# Antibody variants against a Coriobacteriia plasmid stabilization protein

The target was a plasmid stabilization protein from Coriobacteriia: MGRVMTTLKPVYRPRASYDIESVVAYIGHVLDSPNAARAWYEQMKGAVSLLCQNPDLGRPFEDDRLALKDRRSFLVGKYRLFYSYSADTLTVWRVVHTSQDMDDYALVDLVD

The starting binder was an antibody Fv: VH: QVQLQESGAGLVKPSETLSLTCGVAGGSISDADWSWIRQPPGKGLEWIGEISRNGVPNYNPSLKSRVTISVDTSKSQFSLKLSSVTAADTAVYYCARGAFDPKTGEYDYYWGQGTLVTVSS VL: DIQMTQSPSILSASVGDRVTITCRASQSKHYEFAWYQQKPGKAPTLVIYDATHLYSGVPSRFSGTESGTEFTLTISSLQPDDFATYYCQQEYKYQITFGQGTKLEIK

Backbone model:
Amino acid sequence: MGRVMTTLKPVYRPRASYDIESVVAYIGHVLDSPNAARAWYEQMKGAVSLLCQNPDLGRPFEDDRLALKDRRSFLVGKYRLFYSYSADTLTVWRVVHTSQDMDDYALVDLVD
Amino acid sequence: QVQLQESGAGLVKPSETLSLTCGVAGGSISDADWSWIRQPPGKGLEWIGEISRNGVPNYNPSLKSRVTISVDTSKSQFSLKLSSVTAADTAVYYCARGAFDPKTGEYDYYWGQGTLVTVSS
Amino acid sequence: DIQMTQSPSILSASVGDRVTITCRASQSKHYEFAWYQQKPGKAPTLVIYDATHLYSGVPSRFSGTESGTEFTLTISSLQPDDFATYYCQQEYKYQITFGQGTKLEIK
Repeated sequence: MGRVMTTLKPVYRPRASYDIESVVAYIGHVLDSPNAARAWYEQMKGAVSLLCQNPDLGRPFEDDRLALKDRRSFLVGKYRLFYSYSADTLTVWRVVHTSQDMDDYALVDLVD
Repeated sequence: QVQLQESGAGLVKPSETLSLTCGVAGGSISDADWSWIRQPPGKGLEWIGEISRNGVPNYNPSLKSRVTISVDTSKSQFSLKLSSVTAADTAVYYCARGAFDPKTGEYDYYWGQGTLVTVSS
Repeated sequence: DIQMTQSPSILSASVGDRVTITCRASQSKHYEFAWYQQKPGKAPTLVIYDATHLYSGVPSRFSGTESGTEFTLTISSLQPDDFATYYCQQEYKYQITFGQGTKLEIK
């Protein structure tokens, strides 16, 4: 392995936690598919764990409307994790379906 | 290794319903996203629709009124119905599987071999 | 709707050449974006996903880049197995679309 392995501590922003909970609730309750909801959640946690070990795996997210240059995205099936990292922490900002527009609404949630 | 096999009638009459099944072997049907794609002879690829692991179908808007995609987990099968077909629906039809492996960070995307469906009198 | 313009339609090249195939999106979005290879009579196979990530088992001579609305597939030293038709694919707002294709032929 050619990368320095530093395990970061994950921190979920409130909107990211809401994103995840909303997807789980939709699959589990609206679609009546609790096993599928659990599987999706485990896949998402696995992806965050992988990023905590290798934070540069994600693709840089750049947008002229966003002054921040440290935001990255990582594709997990049909969902995209938006994150950043520094020091010993990986921050998850959003989890959105790949068909969702990353315009004004999503950009607002990528900042404090 | 996951294997996908399309099956169904190779000849369909105009105005009838095209019906295809994709058999899934060597992997879990419930942990992946499933798609249908078609390719008219000598032409490019057209996405028909998908059904994700969360059970929600999503269809190409130009075909949405005629398309149904469904999953039968007990038979490890995934199906396409396309109603009211015309000659323009003649194509090779592919099924495809997409899954993310969080251990490797790799996307596992795999197509079946395809099956030609001809719409003719 | 998002239009994808793939160029060139036909690319003639020799073994050992560096070749580049381009797709241009009509709007600047953070697309899910992929490149596929298709040989005659076969299903397409994935080469690049999420714009720049090499699919498992694909030779390292393949690479993908993104810059604004422009996405490229590059083969650094063309091999006989690489002569095929290539398609780009994007996903945005519940729409998945493919480029028109590039047939890569022996010169």

Residues are numbered sequentially along each chain, not by an antibody convention. Structures and binding outcomes alike were predicted by computer rather than measured.

The site combined nonpolar and charged surfaces. The heavy chain lay against the target's helical residues I27, L31, Q43, G46 and A47 and its strand residues F74 and V76. The light chain faced target R59 and R80 and a loop carrying T98, S99 and D101. Both chains met target K78.

Variant 1. Light-chain E32R reversed the charge of a CDR-L1 residue that rested against target L75. The predicted interaction lost strength against the starting design, which remained the current lead. No reliable pose emerged, but arginine may have been repelled by nearby target K78 and R80.

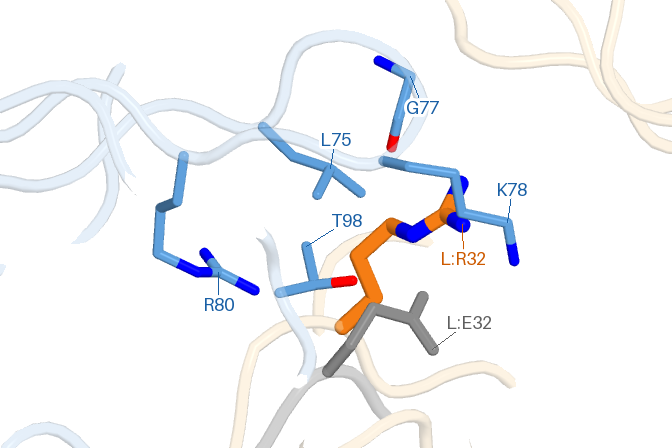
Light-chain E32R laid onto the earlier pose, with the old side chain gray, the new one orange, and target L75, K78 and R80 among the residues in blue. Throughout, dashed lines are the polar contacts of just the one model drawn; the text counts only contacts that most of the models share.

Variant 2. Light-chain H30Y+E91D changed two loops. H30 had touched target R59, F61, R80 and F82 and hydrogen-bonded to S73, while E91 had formed a salt bridge with target K78 and a hydrogen bond with T98. With this pair, predicted binding weakened. The pose was uncertain: tyrosine may have crowded the histidine's niche, or the shorter aspartate may have fallen short of its partners.

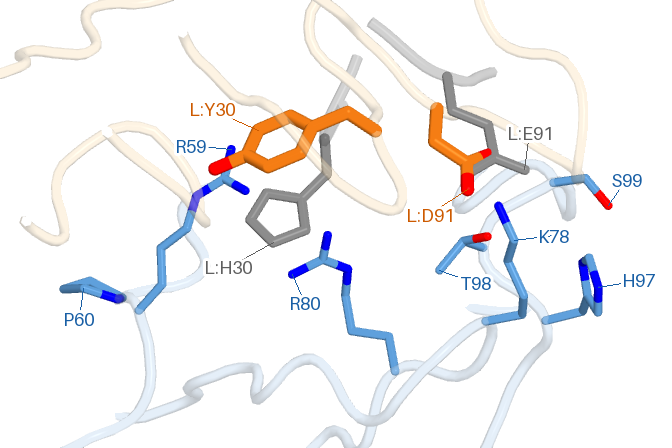
Light-chain H30Y+E91D laid onto the earlier pose, near target R59, K78, R80 and T98.

Variant 3. Light-chain Y31W enlarged a residue whose backbone hydrogen-bonded to target R59. Were the binder to take it on, the expected result would be a loss of binding. A backbone bond does not explain a side-chain preference, and no dependable pose showed whether the larger ring fitted.

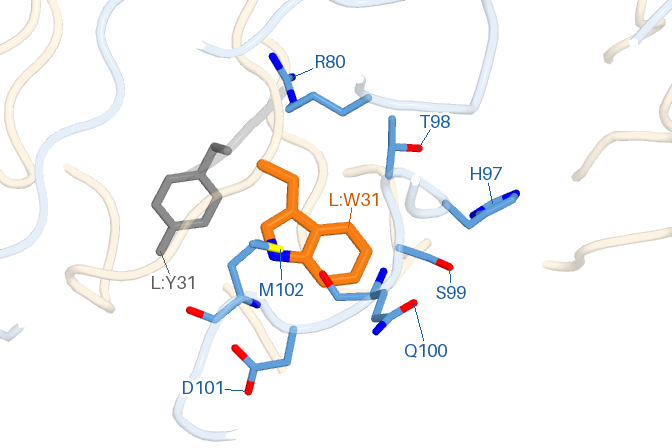
Light-chain Y31W laid onto the earlier pose, near target R80 and H97 through M102.

Variant 4. Heavy-chain S52D put an acid at a CDR-H2 position with no lasting target contact. Taken alone, this variant was predicted to bind more tightly, and it became the current lead. The aspartate made no lasting contact either, so the contacts left the gain unexplained. An effect on loop shape or longer-range electrostatics was possible.

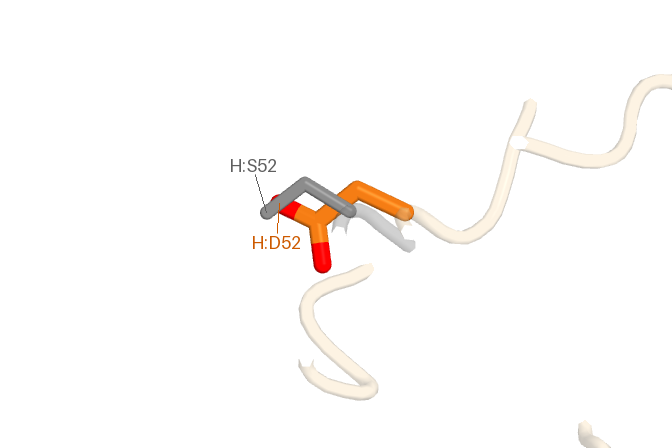
Heavy-chain S52D, with no target residue close enough to draw.

Variant 5. Heavy-chain G105I+Y107R altered CDR-H3, where G105 had grazed target L50 and F74, and Y107 had grazed target G77. The modelled interaction lost a great deal of strength against the current lead. The binder could not be placed reliably. A branched residue may have strained the loop, or arginine may have been unwelcome near the target's basic residues.

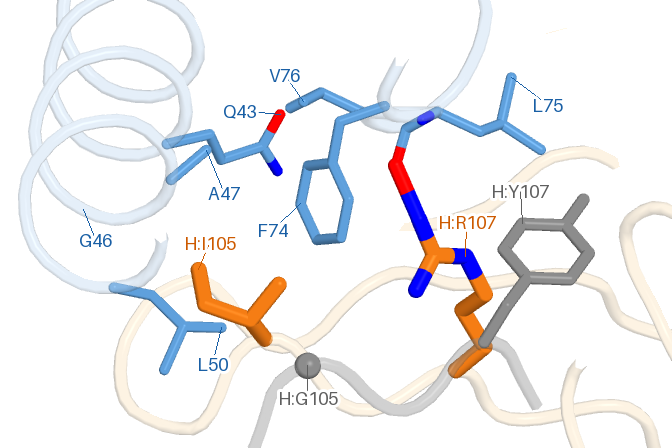
Heavy-chain G105I+Y107R with target L50, F74, L75 and V76.

Variant 6. Heavy-chain N54I + light-chain D50F made two polar positions hydrophobic. N54 had lain against target I27 and L31, while D50 had touched target L75 and formed salt bridges with R59 and R80. With both substitutions, predicted binding weakened sharply. There was no trustworthy pose. Removing an acid from beside the arginines seemed the likelier cause, although this pair could not separate the effects.

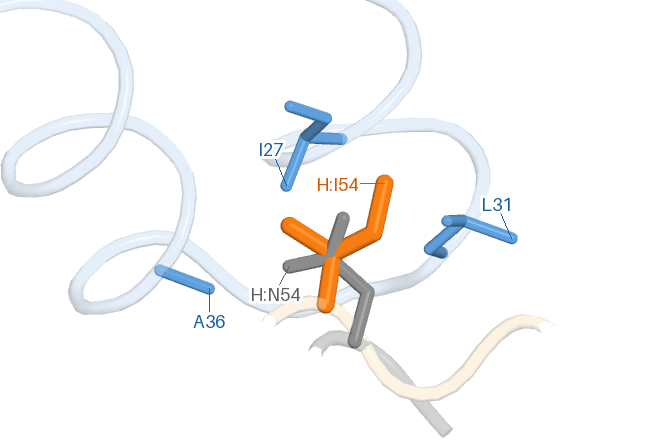
Heavy-chain N54I with target I27, L31 and A36.

Variant 7. Heavy-chain F100Y added a hydroxyl to the CDR-H3 ring that sat against target Q43, F74 and V76. Were the binder to adopt it, the computed result would be weaker binding. Tyrosine kept target Q43 and V76 but exchanged F74 for G77, suggesting that its polar tip moved the ring off part of the hydrophobic patch.

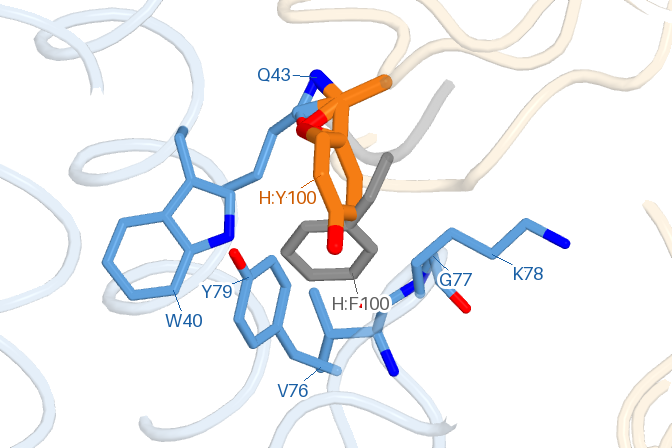
Heavy-chain F100Y near target Q43, V76 and G77, with the old binder laid onto the new pose.

Variant 8. Heavy-chain F100W offered a larger ring to the same target residues, Q43, F74 and V76. On its own, it was expected to bind less tightly than the current lead. Yet tryptophan kept those contacts, added target A47 and G77, and hydrogen-bonded to the backbone of L75. The contacts did not explain the loss; perhaps accommodating the bulk cost more than they returned.

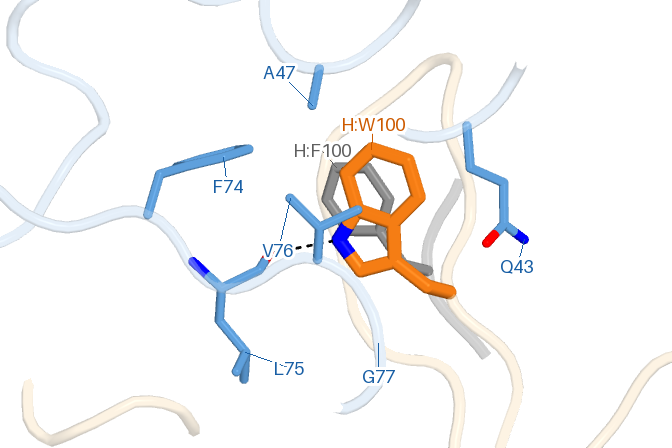
Heavy-chain F100W with target Q43, A47 and F74 through G77.

Variant 9. Heavy-chain G105F + light-chain E91Q replaced a glycine that skimmed target L50 and F74 and neutralized an acid paired with target K78. The predicted interaction kept about the strength of the current lead, and the pair was not carried forward. The new phenylalanine lay against target G46, A47, L50 and V76, while the glutamine only brushed target T98. Heavy-chain D33 gained a salt bridge to target K78, and heavy-chain F100 lost touch with target F74. Gains and losses may have cancelled.

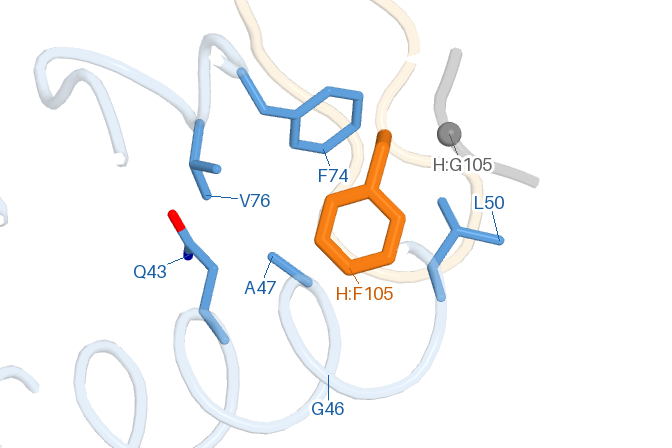
Heavy-chain G105F with target G46, A47, L50 and V76.

Variant 10. Light-chain H30Y+E32F put two large rings into CDR-L1. H30 had nestled among target R59, F61, R80 and F82, hydrogen-bonding to R59 and S73, and E32 had touched target L75. With this pair, computed binding weakened greatly, and no credible pose remained. Added bulk and the loss of an acid probably suited this basic surface poorly. H30Y had now appeared in two weaker variants, but never alone.

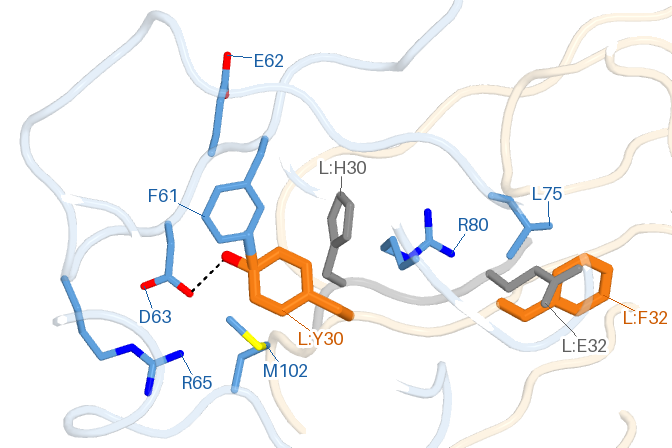
Light-chain H30Y+E32F with target F61, D63, L75 and R80.

Variant 11. Light-chain D50Y replaced only the CDR-L2 acid that bridged target R59 and R80 and touched L75. Were the binder to take it on, the predicted result would be a large loss of binding. The pose was unresolved, but a bulky, neutral ring could not have kept the salt bridges. This supported the inference that light-chain D50F had harmed variant 6.

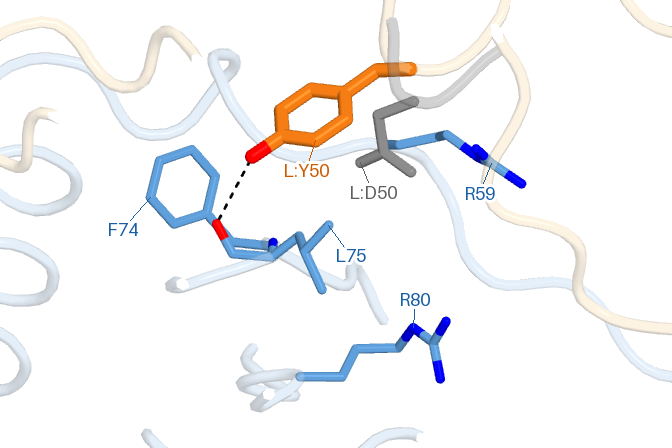
Light-chain D50Y with target R59, F74, L75 and R80.

Variant 12. Heavy-chain N54P + light-chain Y92I changed the asparagine beside target I27 and L31 and a tyrosine that touched and hydrogen-bonded to target D101. This variant was predicted to bind more tightly and became the current lead, retaining heavy-chain S52D. Proline rested on target I27, and isoleucine only grazed target D101 and D103. CDR-L1 contacts also changed: light-chain E32 gained a salt bridge to target R80, light-chain K29 reached target D103, and light-chain H30 traded several contacts for a hydrogen bond to target D63. Proline may have stiffened CDR-H2, or isoleucine may have let the light chain resettle; neither could be credited alone.

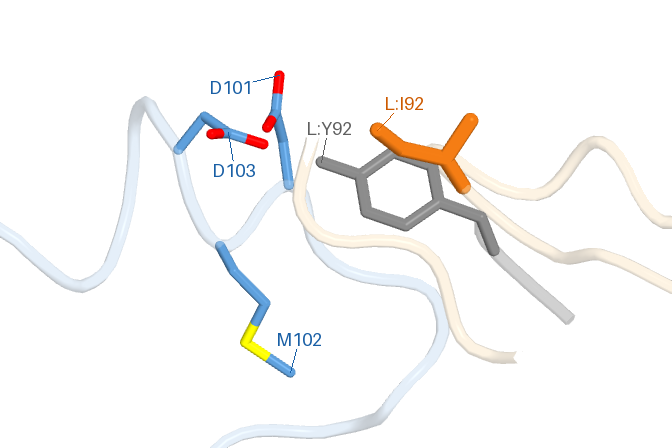
Light-chain Y92I with target D101, M102 and D103.

Variant 13. Heavy-chain F100L removed the ring that now lay against target Q43, A47, F74 and V76. The modelled interaction was far weaker than that of the current lead. Leucine scarcely reached target Q43, the pose shifted, and heavy-chain P102 left target G46. Together with the tyrosine and tryptophan results, this suggested that the patch favored phenylalanine's particular size and shape as well as its hydrophobicity.

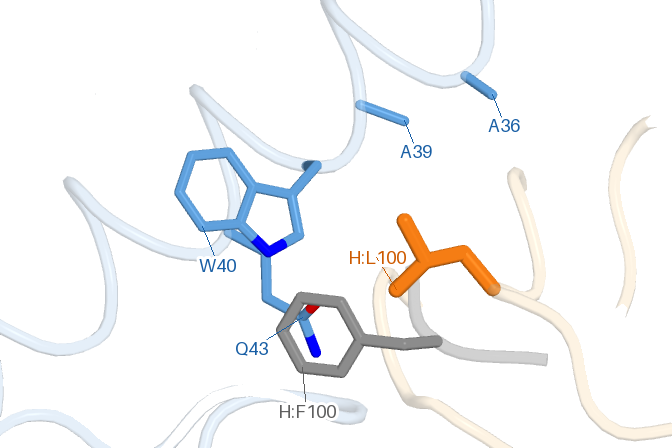
Heavy-chain F100L near target A36, A39, W40 and Q43, with the old binder laid onto the new pose.

Variant 14. Heavy-chain P54D put an acid in place of the proline resting on target I27. With it, predicted binding weakened. Aspartate made only glancing contact with target L31, and heavy-chain D33 lost its contact with target K78. A charge was probably a poor match for the two aliphatic side chains, and the loop may also have lost useful rigidity.

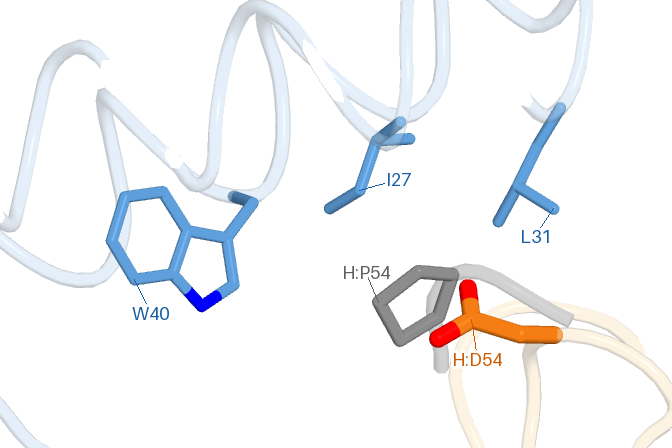
Heavy-chain P54D with target I27, L31 and W40.

Variant 15. Light-chain K93E reversed the charge of a CDR-L3 residue that had a salt bridge to target D101 and a backbone-to-backbone hydrogen bond with S99. Were the binder to adopt it, the expected result would be little change in binding, so the current lead stayed. The salt bridge vanished, but the backbone bond survived, and light-chain K29 and H30 picked up contacts with target D101, which may have compensated.

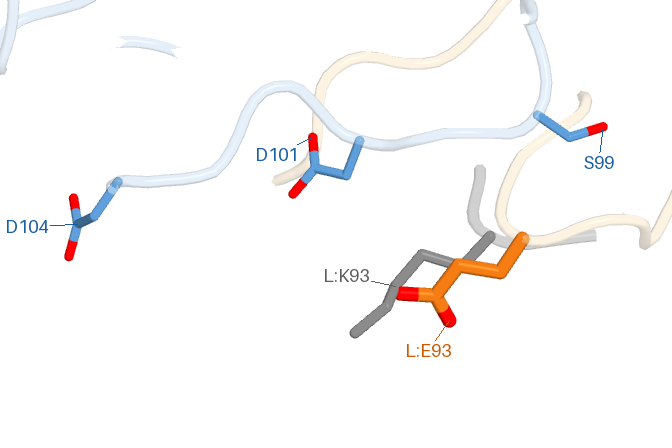
Light-chain K93E with target S99, D101 and D104.

Variant 16. Light-chain Y94G removed the side chain of a residue that leaned on target S99 and shared a backbone hydrogen bond with it. Taken alone, the substitution was predicted to tighten binding, and it joined the current lead. Glycine hardly met target S99, but light-chain H30 regained target R59 and S73 while releasing D63 and D103, and light-chain K29 moved from target D103 to D101. A smaller, more flexible CDR-L3 residue may have let the neighboring loop seat better.

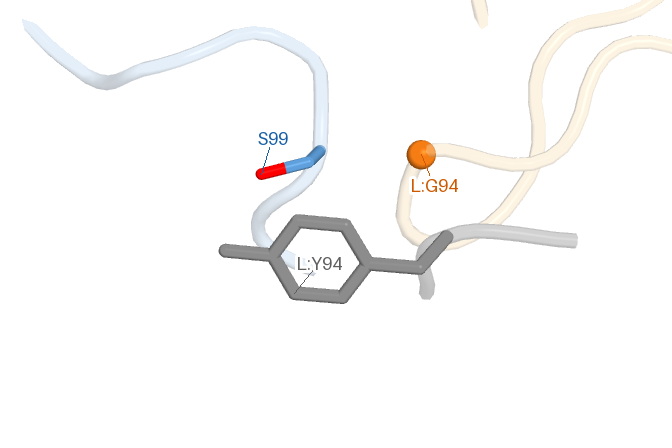
Light-chain Y94G with target S99.

Variant 17. Light-chain E32Y replaced the glutamate that by now formed a salt bridge with target R80. The computed interaction lost strength against the current lead. Tyrosine settled against target L75, and light-chain D50 lost its packing against target R59. As with E32R, the likely cost was giving up an acid beside a basic patch.

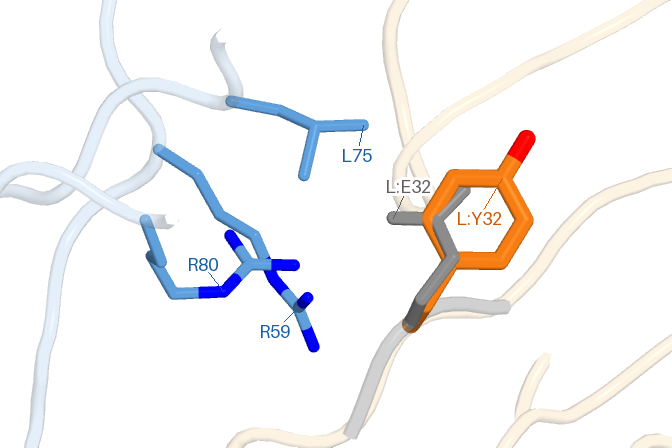
Light-chain E32Y with target R59, L75 and R80.

The best design overall was variant 16, which carried heavy-chain S52D+N54P and light-chain Y92I+Y94G and was predicted to bind far better than the start.

Its sequence was: VH: QVQLQESGAGLVKPSETLSLTCGVAGGSISDADWSWIRQPPGKGLEWIGEIDRPGVPNYNPSLKSRVTISVDTSKSQFSLKLSSVTAADTAVYYCARGAFDPKTGEYDYYWGQGTLVTVSS VL: DIQMTQSPSILSASVGDRVTITCRASQSKHYEFAWYQQKPGKAPTLVIYDATHLYSGVPSRFSGTESGTEFTLTISSLQPDDFATYYCQQEIKGQITFGQGTKLEIK

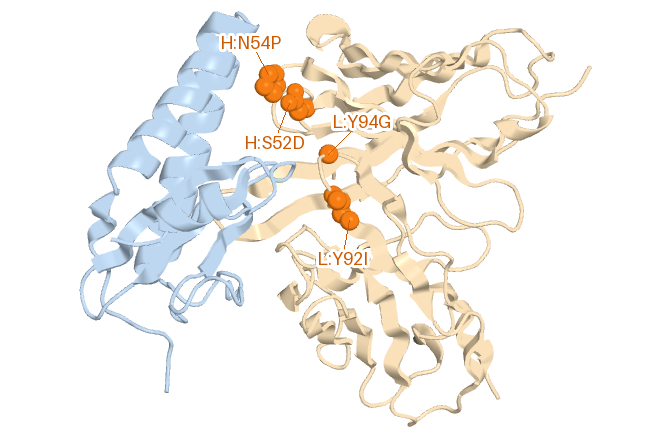
The whole final complex, with the target pale blue, the binder pale orange, and side chains that differ from the start as orange spheres.

On the heavy chain, the predictions favored phenylalanine at position 100, against target Q43, A47, F74 and V76; the smaller, larger and more polar replacements all fared worse. Beside target I27 and L31, they preferred proline to aspartate at heavy-chain 54. On the light chain, they favored the acids D50 and E32 facing the target's R59 and R80 patch. Light-chain Y31 was preferred to tryptophan, and light-chain H30 looked worth keeping, though it was only changed in pairs. Heavy-chain E50 and light-chain E66 formed salt bridges with target K78 and R59, respectively, but were never varied.

Other salt bridges appeared negotiable: light-chain K93 tolerated charge reversal, and light-chain E91Q was tolerated alongside heavy-chain G105F. The predictions also favored residues that made little direct contact, namely aspartate at heavy-chain 52, glycine at light-chain 94 and, together with the proline, isoleucine at light-chain 92. They argued against putting aromatic or positive side chains in place of the acids facing the target's arginines, and against assuming that more contacts mean tighter predicted binding.